# Designing a minibinder for a Ruminococcus carbohydrate-binding module

A tryptophan sits in a surface loop of the target, offering its broad, flat ring to an approaching helix. The target is a Ruminococcus protein containing a family 65 carbohydrate-binding module, and the binder is a helical miniprotein of 88 residues. All structures and binding outcomes here are computed, not measured.

Target sequence: MQGATEPVDPVDPVDPDKPEQDPYVSIFWGAKSCGSWGQAVSVMTSKNYGSFDVSYLSSNGYFYVEYSGAENELELILQSWSGGANWARVQPSETGRANDHYYAKFTYADCVKELGAGFDKLDQLHAAAKNGDITVYSICYCTPAR

Starting binder: QRYSRDPLRVLREKERLVRRLARETGLLSDREVDAVLQDLREAAEALERGDEEGAALARMYFDPAYHRLKERGFTDEMLEEIFRGFIQ

Predicted structure:
């Protein structure tokens, strides 16, 4: 025994619909829906009393969102009250299918470009519908394997 | 920041205002009105906490409503009237 006390670090639930190659941190898991102009999932960062800890977001990663509805319907909206854009709409760099759902990827670089600041300035993140109904099943932040 | 001490009363007034402005201007569909009002309700319920955490939660909903109305062409005067009373 090496003498380390290691609590069981609950890994995020393994989602068989996600790429197996990239380690990830789960931000949301479930099923939440909205219509046009809705935010299916909204999270606040830990500096704003929320659960989303941005300290783990590496610059080579991306958000991975699994959803249903129409493939072009999902966007992320990022908000900063402290140095970045108050309303940064980020479009996916890639969409496609995962099982019976769509997925969308939003790169770190695209997010920072639209936000105009690093994630230490992020206060809120929304998975939002542009024009129609969506259901969001998961939001993860993925880091490519080395 | 200073927020209304009775945000649900303010909400009732603003729900009527948003519906009236939408009808008069034609700038929003019924679904868009409902989405904005749902955001305002969530914000007002967050403000009921009466603390900084509630105020932060409320901004999570006020900002989407504000920006979406502005995108549809609500004037600064309309926006000020809708959001006045919730936020100082």
């Amino acid at each position: 025994m090496q003498g380390a006390t290691e609590p069981v670090d609950p890994v995020d639930p393994v989602d068989p619909d996600k790429p197996e190659q990239d380690p990830y941190v789960s931000i949301f898991w479930g099923a939440k829906s909205c219509g046009s102009w809705g935010q299916a999932v909204s999270v606040m960062t830990s500096k704003n009393y929320g659960s989303f800890d941005v300290s783990y977001l590496s610059s080579n990663g991306y958000f991975y969102v699994e959803y249903s509805g129409a493939e072009n319907e999902l966007e992320l909206i990022l908000q900063s009250w402290s140095g970045g854009a108050n309303w940064a709409r980020v479009q996916p760099s890639e969409t496609g299918r995962a099982n019976d759902h769509y997925y969308a990827k939003f790169t770190y670089a695209d997010c920072v470009k639209e936000l105009g600041a690093g994630f230490d300035k992020l206060d809120q993140l929304h998975a939002a519908a542009k024009n129609g109904d969506i259901t969001v099943y998961s939001i993860c932040y993925c880091t490519p394997a080395r | 920041q200073r927020y209304s001490r009775d945000p649900l009363r303010v909400l009732r007034e603003k729900e009527r205002l948003v519906r009236r402005l939408a009808r008069e201007t034609g700038l929003l569909s019924d679904r868009e009105v409902d989405a904005v009002l749902q955001d305002l309700r969530e914000a007002a319920e967050a403000l009921e906490r009466g603390d900084e955490e509630g105020a932060a939660l409320a901004r999570m909903y006020f900002d989407p409503a504000y920006h979406r109305l502005k995108e549809r062409g609500f004037t600064d005067e309309m926006l000020e009237e809708i959001f006045r009373g919730f936020i100082q």

That tryptophan is the target's W37, and binder helices 2 and 3 both lean against it. Helix 3 also runs past the target's W81, W87, M44 and Y49. Each variant is compared with the parent sequence, meaning the best design so far.

## 1. D39Q

Does binder position 39 need its charge? In helix 2, D39 hydrogen-bonds to the target's Q39. The variant scores about level with the parent sequence and is set aside. Glutamine keeps the bond, suggesting that a neutral polar group serves equally well. The binder's R68 also comes near the target's like-charged R89.

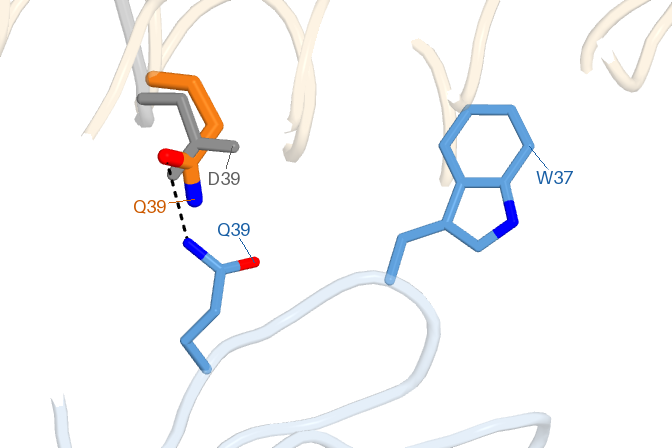
D39Q beside target W37 and Q39, with the old side chain gray, the new one orange and target residues blue. These views use one predicted model apiece and draw its polar contacts as dashes; a bond that most other predictions lack is treated as absent in the text.

## 2. E52Y/D63Q/H67I

What happens when polar residues along helix 3 change together? E52 grazes the target's Y49, D63 hydrogen-bonds to Q79, W81 and N86, and H67 bonds to N86 while resting against W87. This variant scores far below the parent sequence, with no reliable placement on the target. Isoleucine cannot hydrogen-bond through its side chain and glutamine outreaches aspartate, so a disrupted polar network is plausible, though no replacement is isolated.

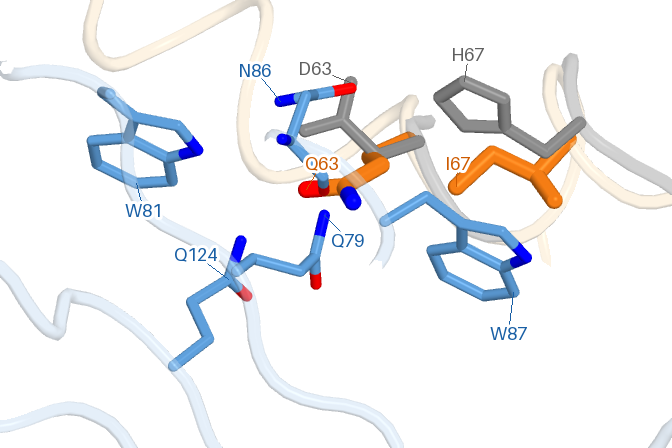
D63Q and H67I overlaid on the earlier pose, near target Q79, W81, N86, W87 and Q124.

## 3. A35V/D63N/E71M

Can uncharged residues stand in for two acids on helix 3? D63 bonds to the target's Q79, W81 and N86, and E71 forms a salt bridge with R89. On helix 2, A35 touches W37. The combination is predicted to bind far worse, and its position is uncertain. Asparagine turns one of aspartate's acceptor oxygens into a donor group, which may suit the network poorly, but either accompanying replacement could be responsible.

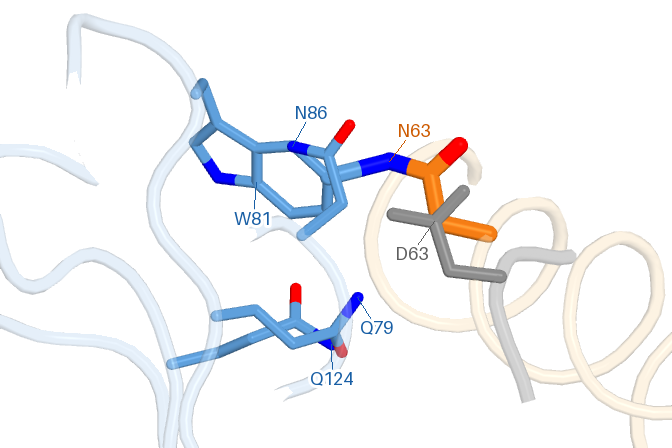
D63N with target Q79, W81, N86 and Q124.

## 4. R31Y/E32A/H67D

How does the interface respond to rearranged charges? In helix 2, R31 pairs with the target's D133 and E32 lies against W37, while H67 in helix 3 meets N86 and W87. The variant underperforms badly in silico and finds no convincing pose. Losing a salt bridge and trimming the surface offered to both tryptophans could each contribute.

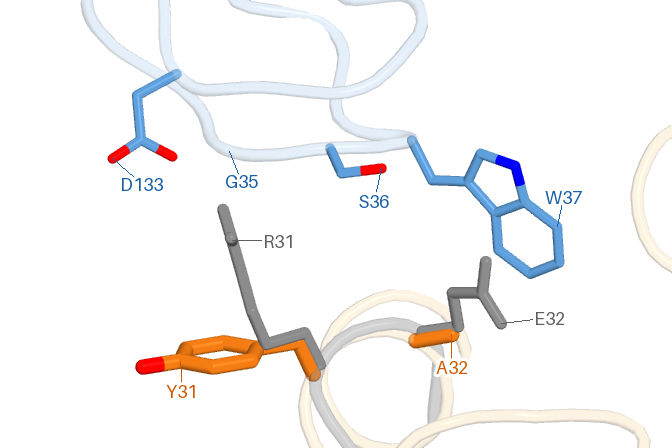
R31Y and E32A overlaid on the earlier pose, near target G35, S36, W37 and D133.

## 5. L57H

Must position 57 be hydrophobic? L57, in helix 3, nestles against the target's M44. The replacement is predicted to be harmless but brings no gain, so leucine stays. Histidine only brushes M44, N48 and Y49, which suggests that snug packing here contributes little.

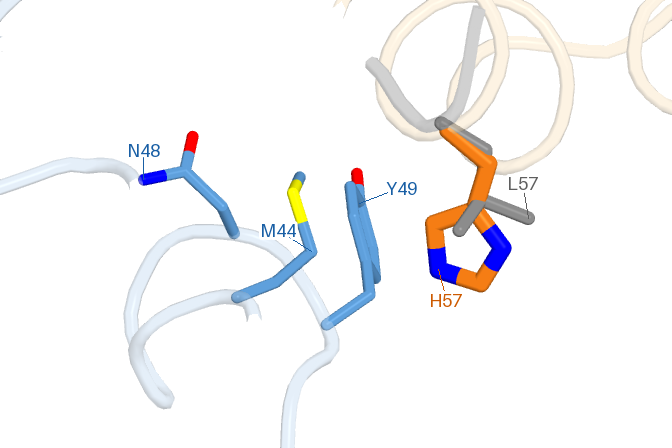
L57H with target M44, N48 and Y49.

## 6. E71D

What does shortening an acid do? The binder's E71 reaches from helix 3 to the target's R89. The variant scores much like the parent sequence, which stands. Aspartate holds no lasting contact with the target, so the salt bridge appears dispensable, perhaps because water competes well for these charges.

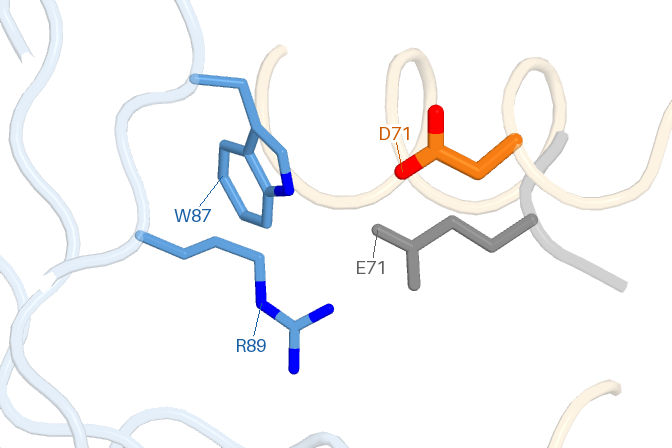
E71D with target W87 and R89.

## 7. E71I

And if a branched hydrocarbon takes the place of that same partner of R89? This variant is predicted to bind worse. Isoleucine just skims the target's W87, while binder H67 gains packing against N86 and binder L28 leaves W37. Since aspartate gives up the salt bridge without penalty, the likelier cost is a greasy side chain with little to cover.

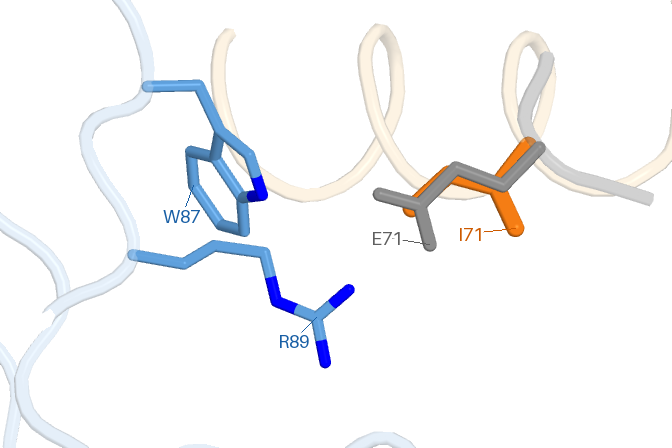
E71I with target W87 and R89.

## 8. L28R/E32M/H67E

Will the target's tryptophans accept different neighbors? The binder's L28, in a loop, and E32 both touch W37, and H67 contacts N86 and W87. The variant falls far below the parent sequence in score and has no dependable pose. Glutamate may be a poor substitute for a ring beside W87, although the changes near W37 cloud that inference.

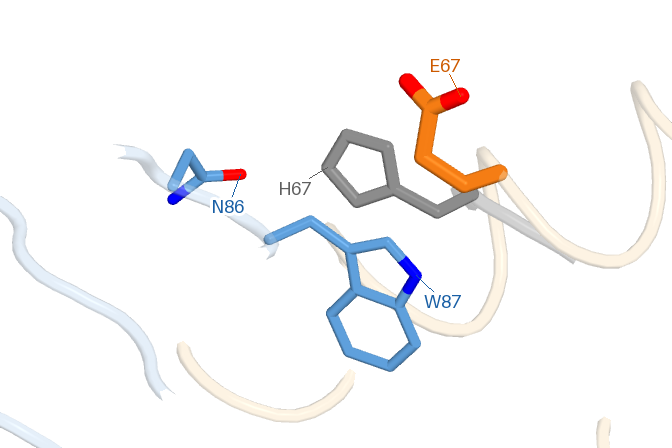
H67E overlaid on the earlier pose, near target N86 and W87.

## 9. R59K

Does it matter which basic residue faces the target's W81? R59 lies against that ring from helix 3. The predicted effect is neutral, and arginine is retained. Lysine makes the same contact, probably because both side chains offer a long hydrocarbon stem.

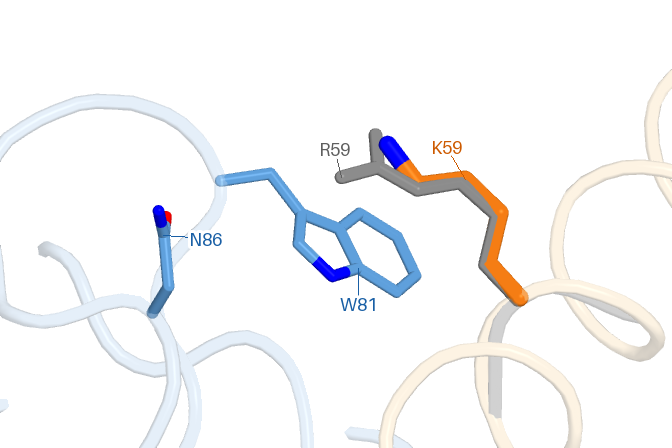
R59K with target W81 and N86.

## 10. E32T/M60V/H67N

Can shorter side chains cover the same ground? The binder's M60 reaches from helix 3 to the target's S42, M44 and Q124, while E32 touches W37 and H67 meets N86 and W87. The set is predicted to be very harmful, leaving the complex poorly defined. Valine may be too short to span methionine's patch, but this variant alone cannot assign blame.

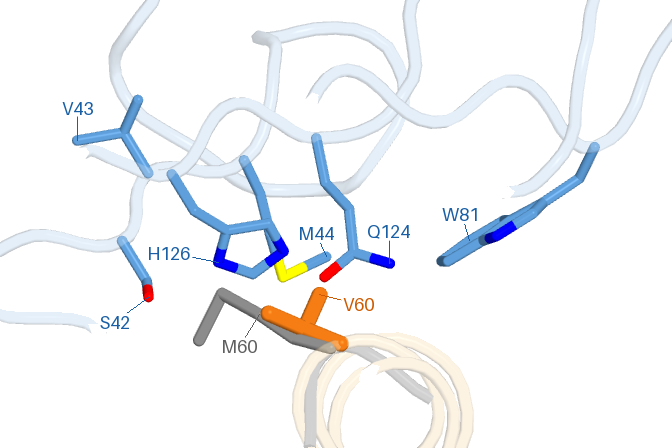
M60V overlaid on the earlier pose, near target S42, V43, M44, W81, Q124 and H126.

## 11. E32I/E53Q/H67N

How does asparagine at 67 fare in different company? Here the binder's E32, against W37, and E53, against Y49, change along with the histidine beside N86 and W87. The variant scores about the same as the parent sequence and is not carried forward.

All three new residues keep their predecessors' contacts, including the bond to N86. Elsewhere, binder R59 gains a backbone hydrogen bond with Q124, while L28 leaves W37, D63 loses its bond to Q79, and R68 loses its bond to the W37 backbone. Asparagine can evidently serve at 67, which shifts suspicion in the previous variant toward M60V or E32T.

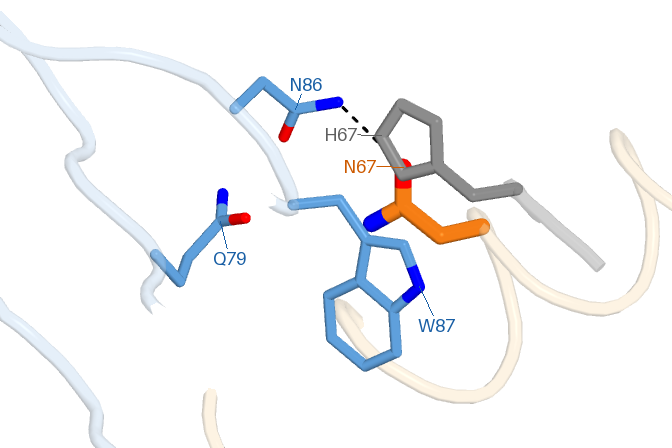
H67N with target Q79, N86 and W87.

## 12. V36A/P64R/D76E

What follows from exchanging a proline within helix 3? P64 sits against the target's Q39 and W87. V36 in helix 2 touches W37, and D76 in helix 4 has no persistent target contact. The variant outperforms the parent sequence by a wide margin in silico and takes its place, with all three replacements.

R64 keeps proline's contacts, extends to H126 and hydrogen-bonds to S42. Neither A36 nor E76 holds a steady contact, and binder L28 and R68 lose their links to W37 and Q39, respectively. Arginine is the likeliest source of the gain, since it reaches the target's strands and restores a backbone NH to the helix, but it is never tested alone.

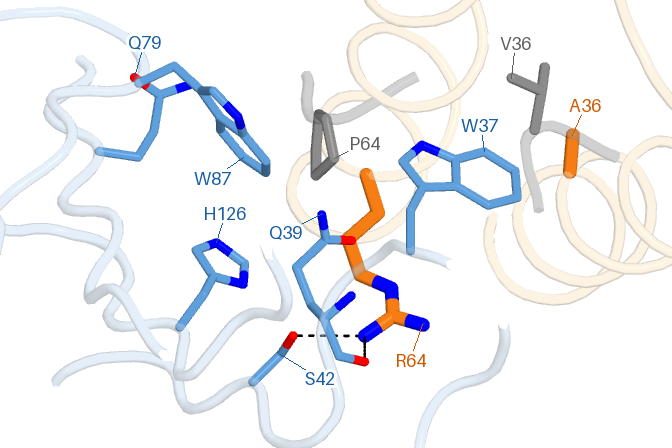
P64R and V36A with target W37, Q39, S42, Q79, W87 and H126.

## 13. A56E/R59L/M60Q

Can this stretch of helix 3 trade its polar and nonpolar positions? A56 and R59 touch the target's W81, and M60 now covers S42, M44, Q124 and H126. Predicted binding is far worse, with no trustworthy pose. Glutamate may crowd alanine's small space, or glutamine may replace methionine's hydrophobic packing poorly, though the effects cannot be separated.

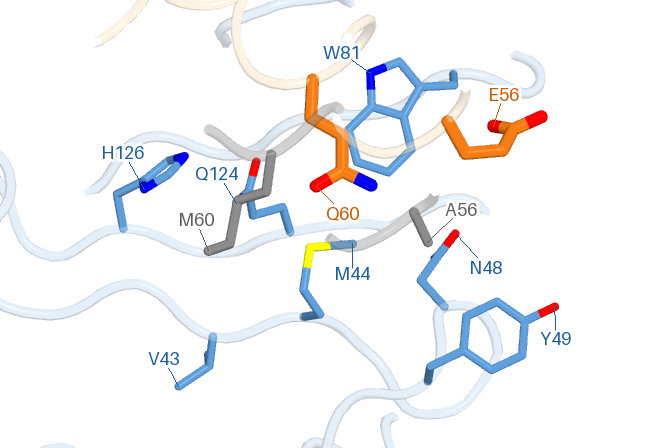
M60Q and A56E with target V43, M44, N48, Y49, W81, Q124 and H126.

## 14. H67W

How does a larger ring suit position 67? In the current parent sequence, H67 rests against the target's W87. This single replacement scores far below it, and the binder no longer settles convincingly. With histidine and asparagine both accommodated, the position probably calls for a compact polar group and lacks room for tryptophan.

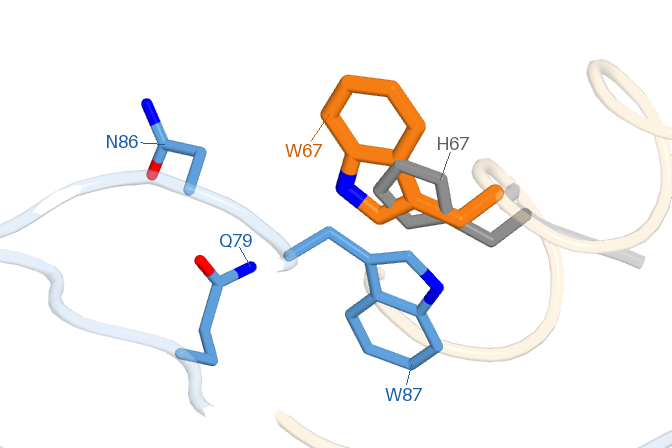
H67W overlaid on the earlier pose, near target Q79, N86 and W87.

## 15. R72E

What does reversing a charge beside the target's W37 do? R72 lies against that ring from helix 3. The replacement is predicted to be strongly harmful, and no clear binding arrangement emerges. An electron-rich aromatic face favors a cation over a carboxylate, which may explain the result, as may glutamate's shorter reach.

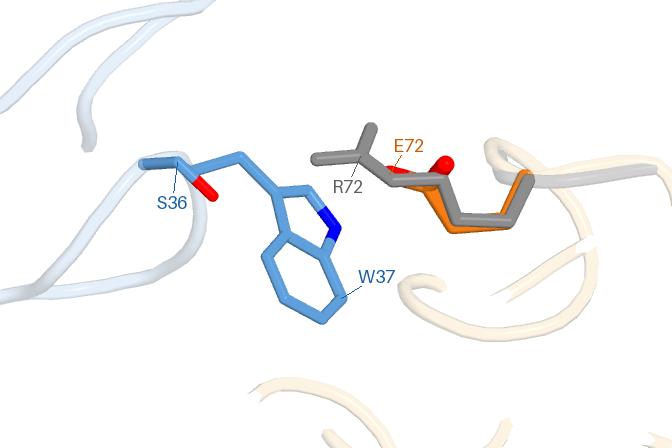
R72E overlaid on the earlier pose, near target S36 and W37.

## 16. E71Y

How does an aromatic residue fare at position 71? The binder's E71 now hydrogen-bonds to the target's W37 as well as pairing with R89. The variant is predicted to bind better and becomes the parent sequence. Tyrosine contacts both W37 and W87, while binder R68 gains a bond to the S36 backbone and E32 leaves W37. The ring seems to bridge tryptophans that the shorter aspartate and isoleucine could not span on the earlier parent.

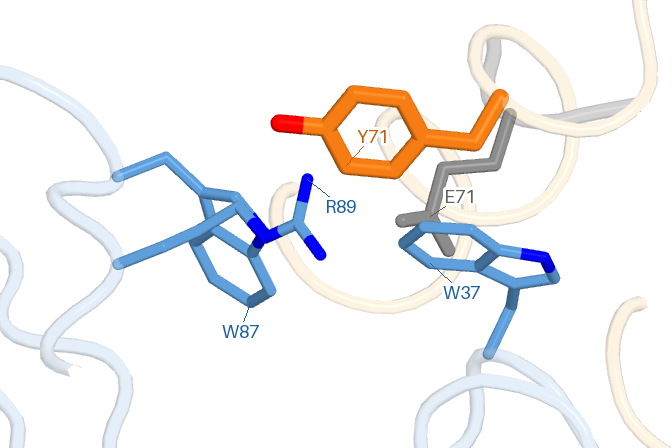
E71Y with target W37, W87 and R89.

## 17. R59L

Does position 59 need a charge at all? R59 still leans on the target's W81. The variant scores on a par with the parent sequence, so arginine remains. Leucine preserves the contact, as lysine did, suggesting that hydrocarbon surface is enough. This also points toward A56E or M60Q as the trouble in variant 13.

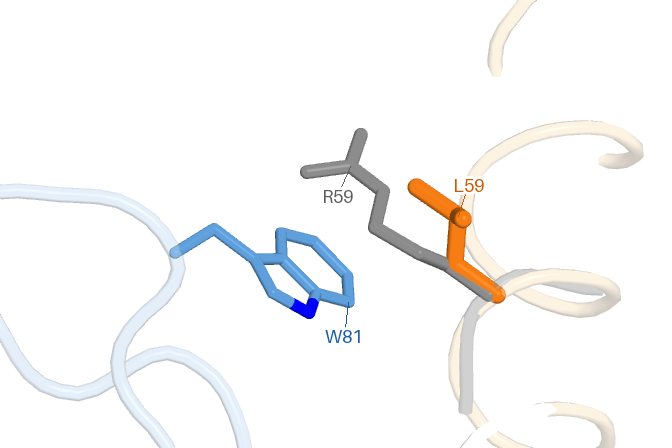
R59L with target W81.

## 18. L57A/H67Q/R68M

What happens when contacts along the length of helix 3 change at once? L57 touches the target's M44, H67 engages N86 and W87, and R68 lies against W37 while bonding to the S36 backbone. The variant underperforms heavily in silico, with no credible pose. Methionine can supply neither arginine's charge nor its hydrogen bond, a plausible cost, although the other replacements may share the blame.

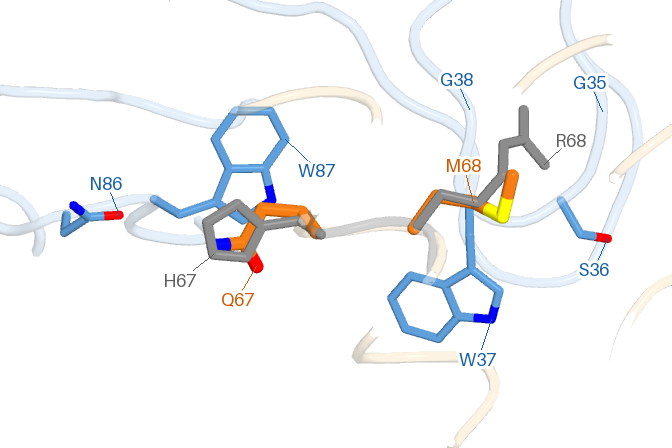
R68M and H67Q overlaid on the earlier pose, near target G35, S36, W37, G38, N86 and W87.

## What the target asks of a binder

The best design is variant 16, which carries V36A/P64R/E71Y/D76E. It scores far above the starting binder, and its interface is predicted with confidence.

Final binder: QRYSRDPLRVLREKERLVRRLARETGLLSDREVDAALQDLREAAEALERGDEEGAALARMYFDRAYHRLKYRGFTEEMLEEIFRGFIQ

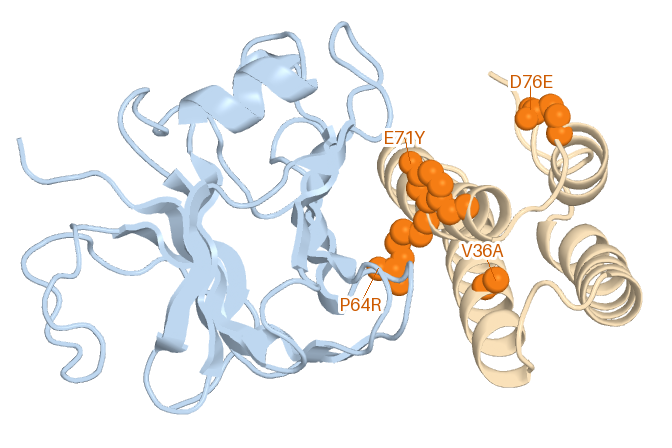
The final complex, with the target pale blue, the binder pale orange and side chains that differ from the start as orange spheres.

The predictions favor an interface carried by binder helix 3. Around the target's W37, they favor arginines at 68 and 72, with a tyrosine at 71 that also reaches W87. At 64, the best design has a long hydrogen-bond donor, arginine, reaching the target's Q39, S42 and H126. Position 67 suits a compact polar residue facing N86 and W87, either histidine or asparagine.

The binder's D63, bonded to Q79, W81 and Q124, and M60, spread over S42, M44, Q124 and H126, look worth keeping. Every variant altering them scores far lower, though always with other replacements present. Binder positions 39, 57 and 59 appear more forgiving, and the salt bridge to the target's R89 seems optional. The predictions argue against tryptophan at 67, isoleucine at 71 and glutamate at 72.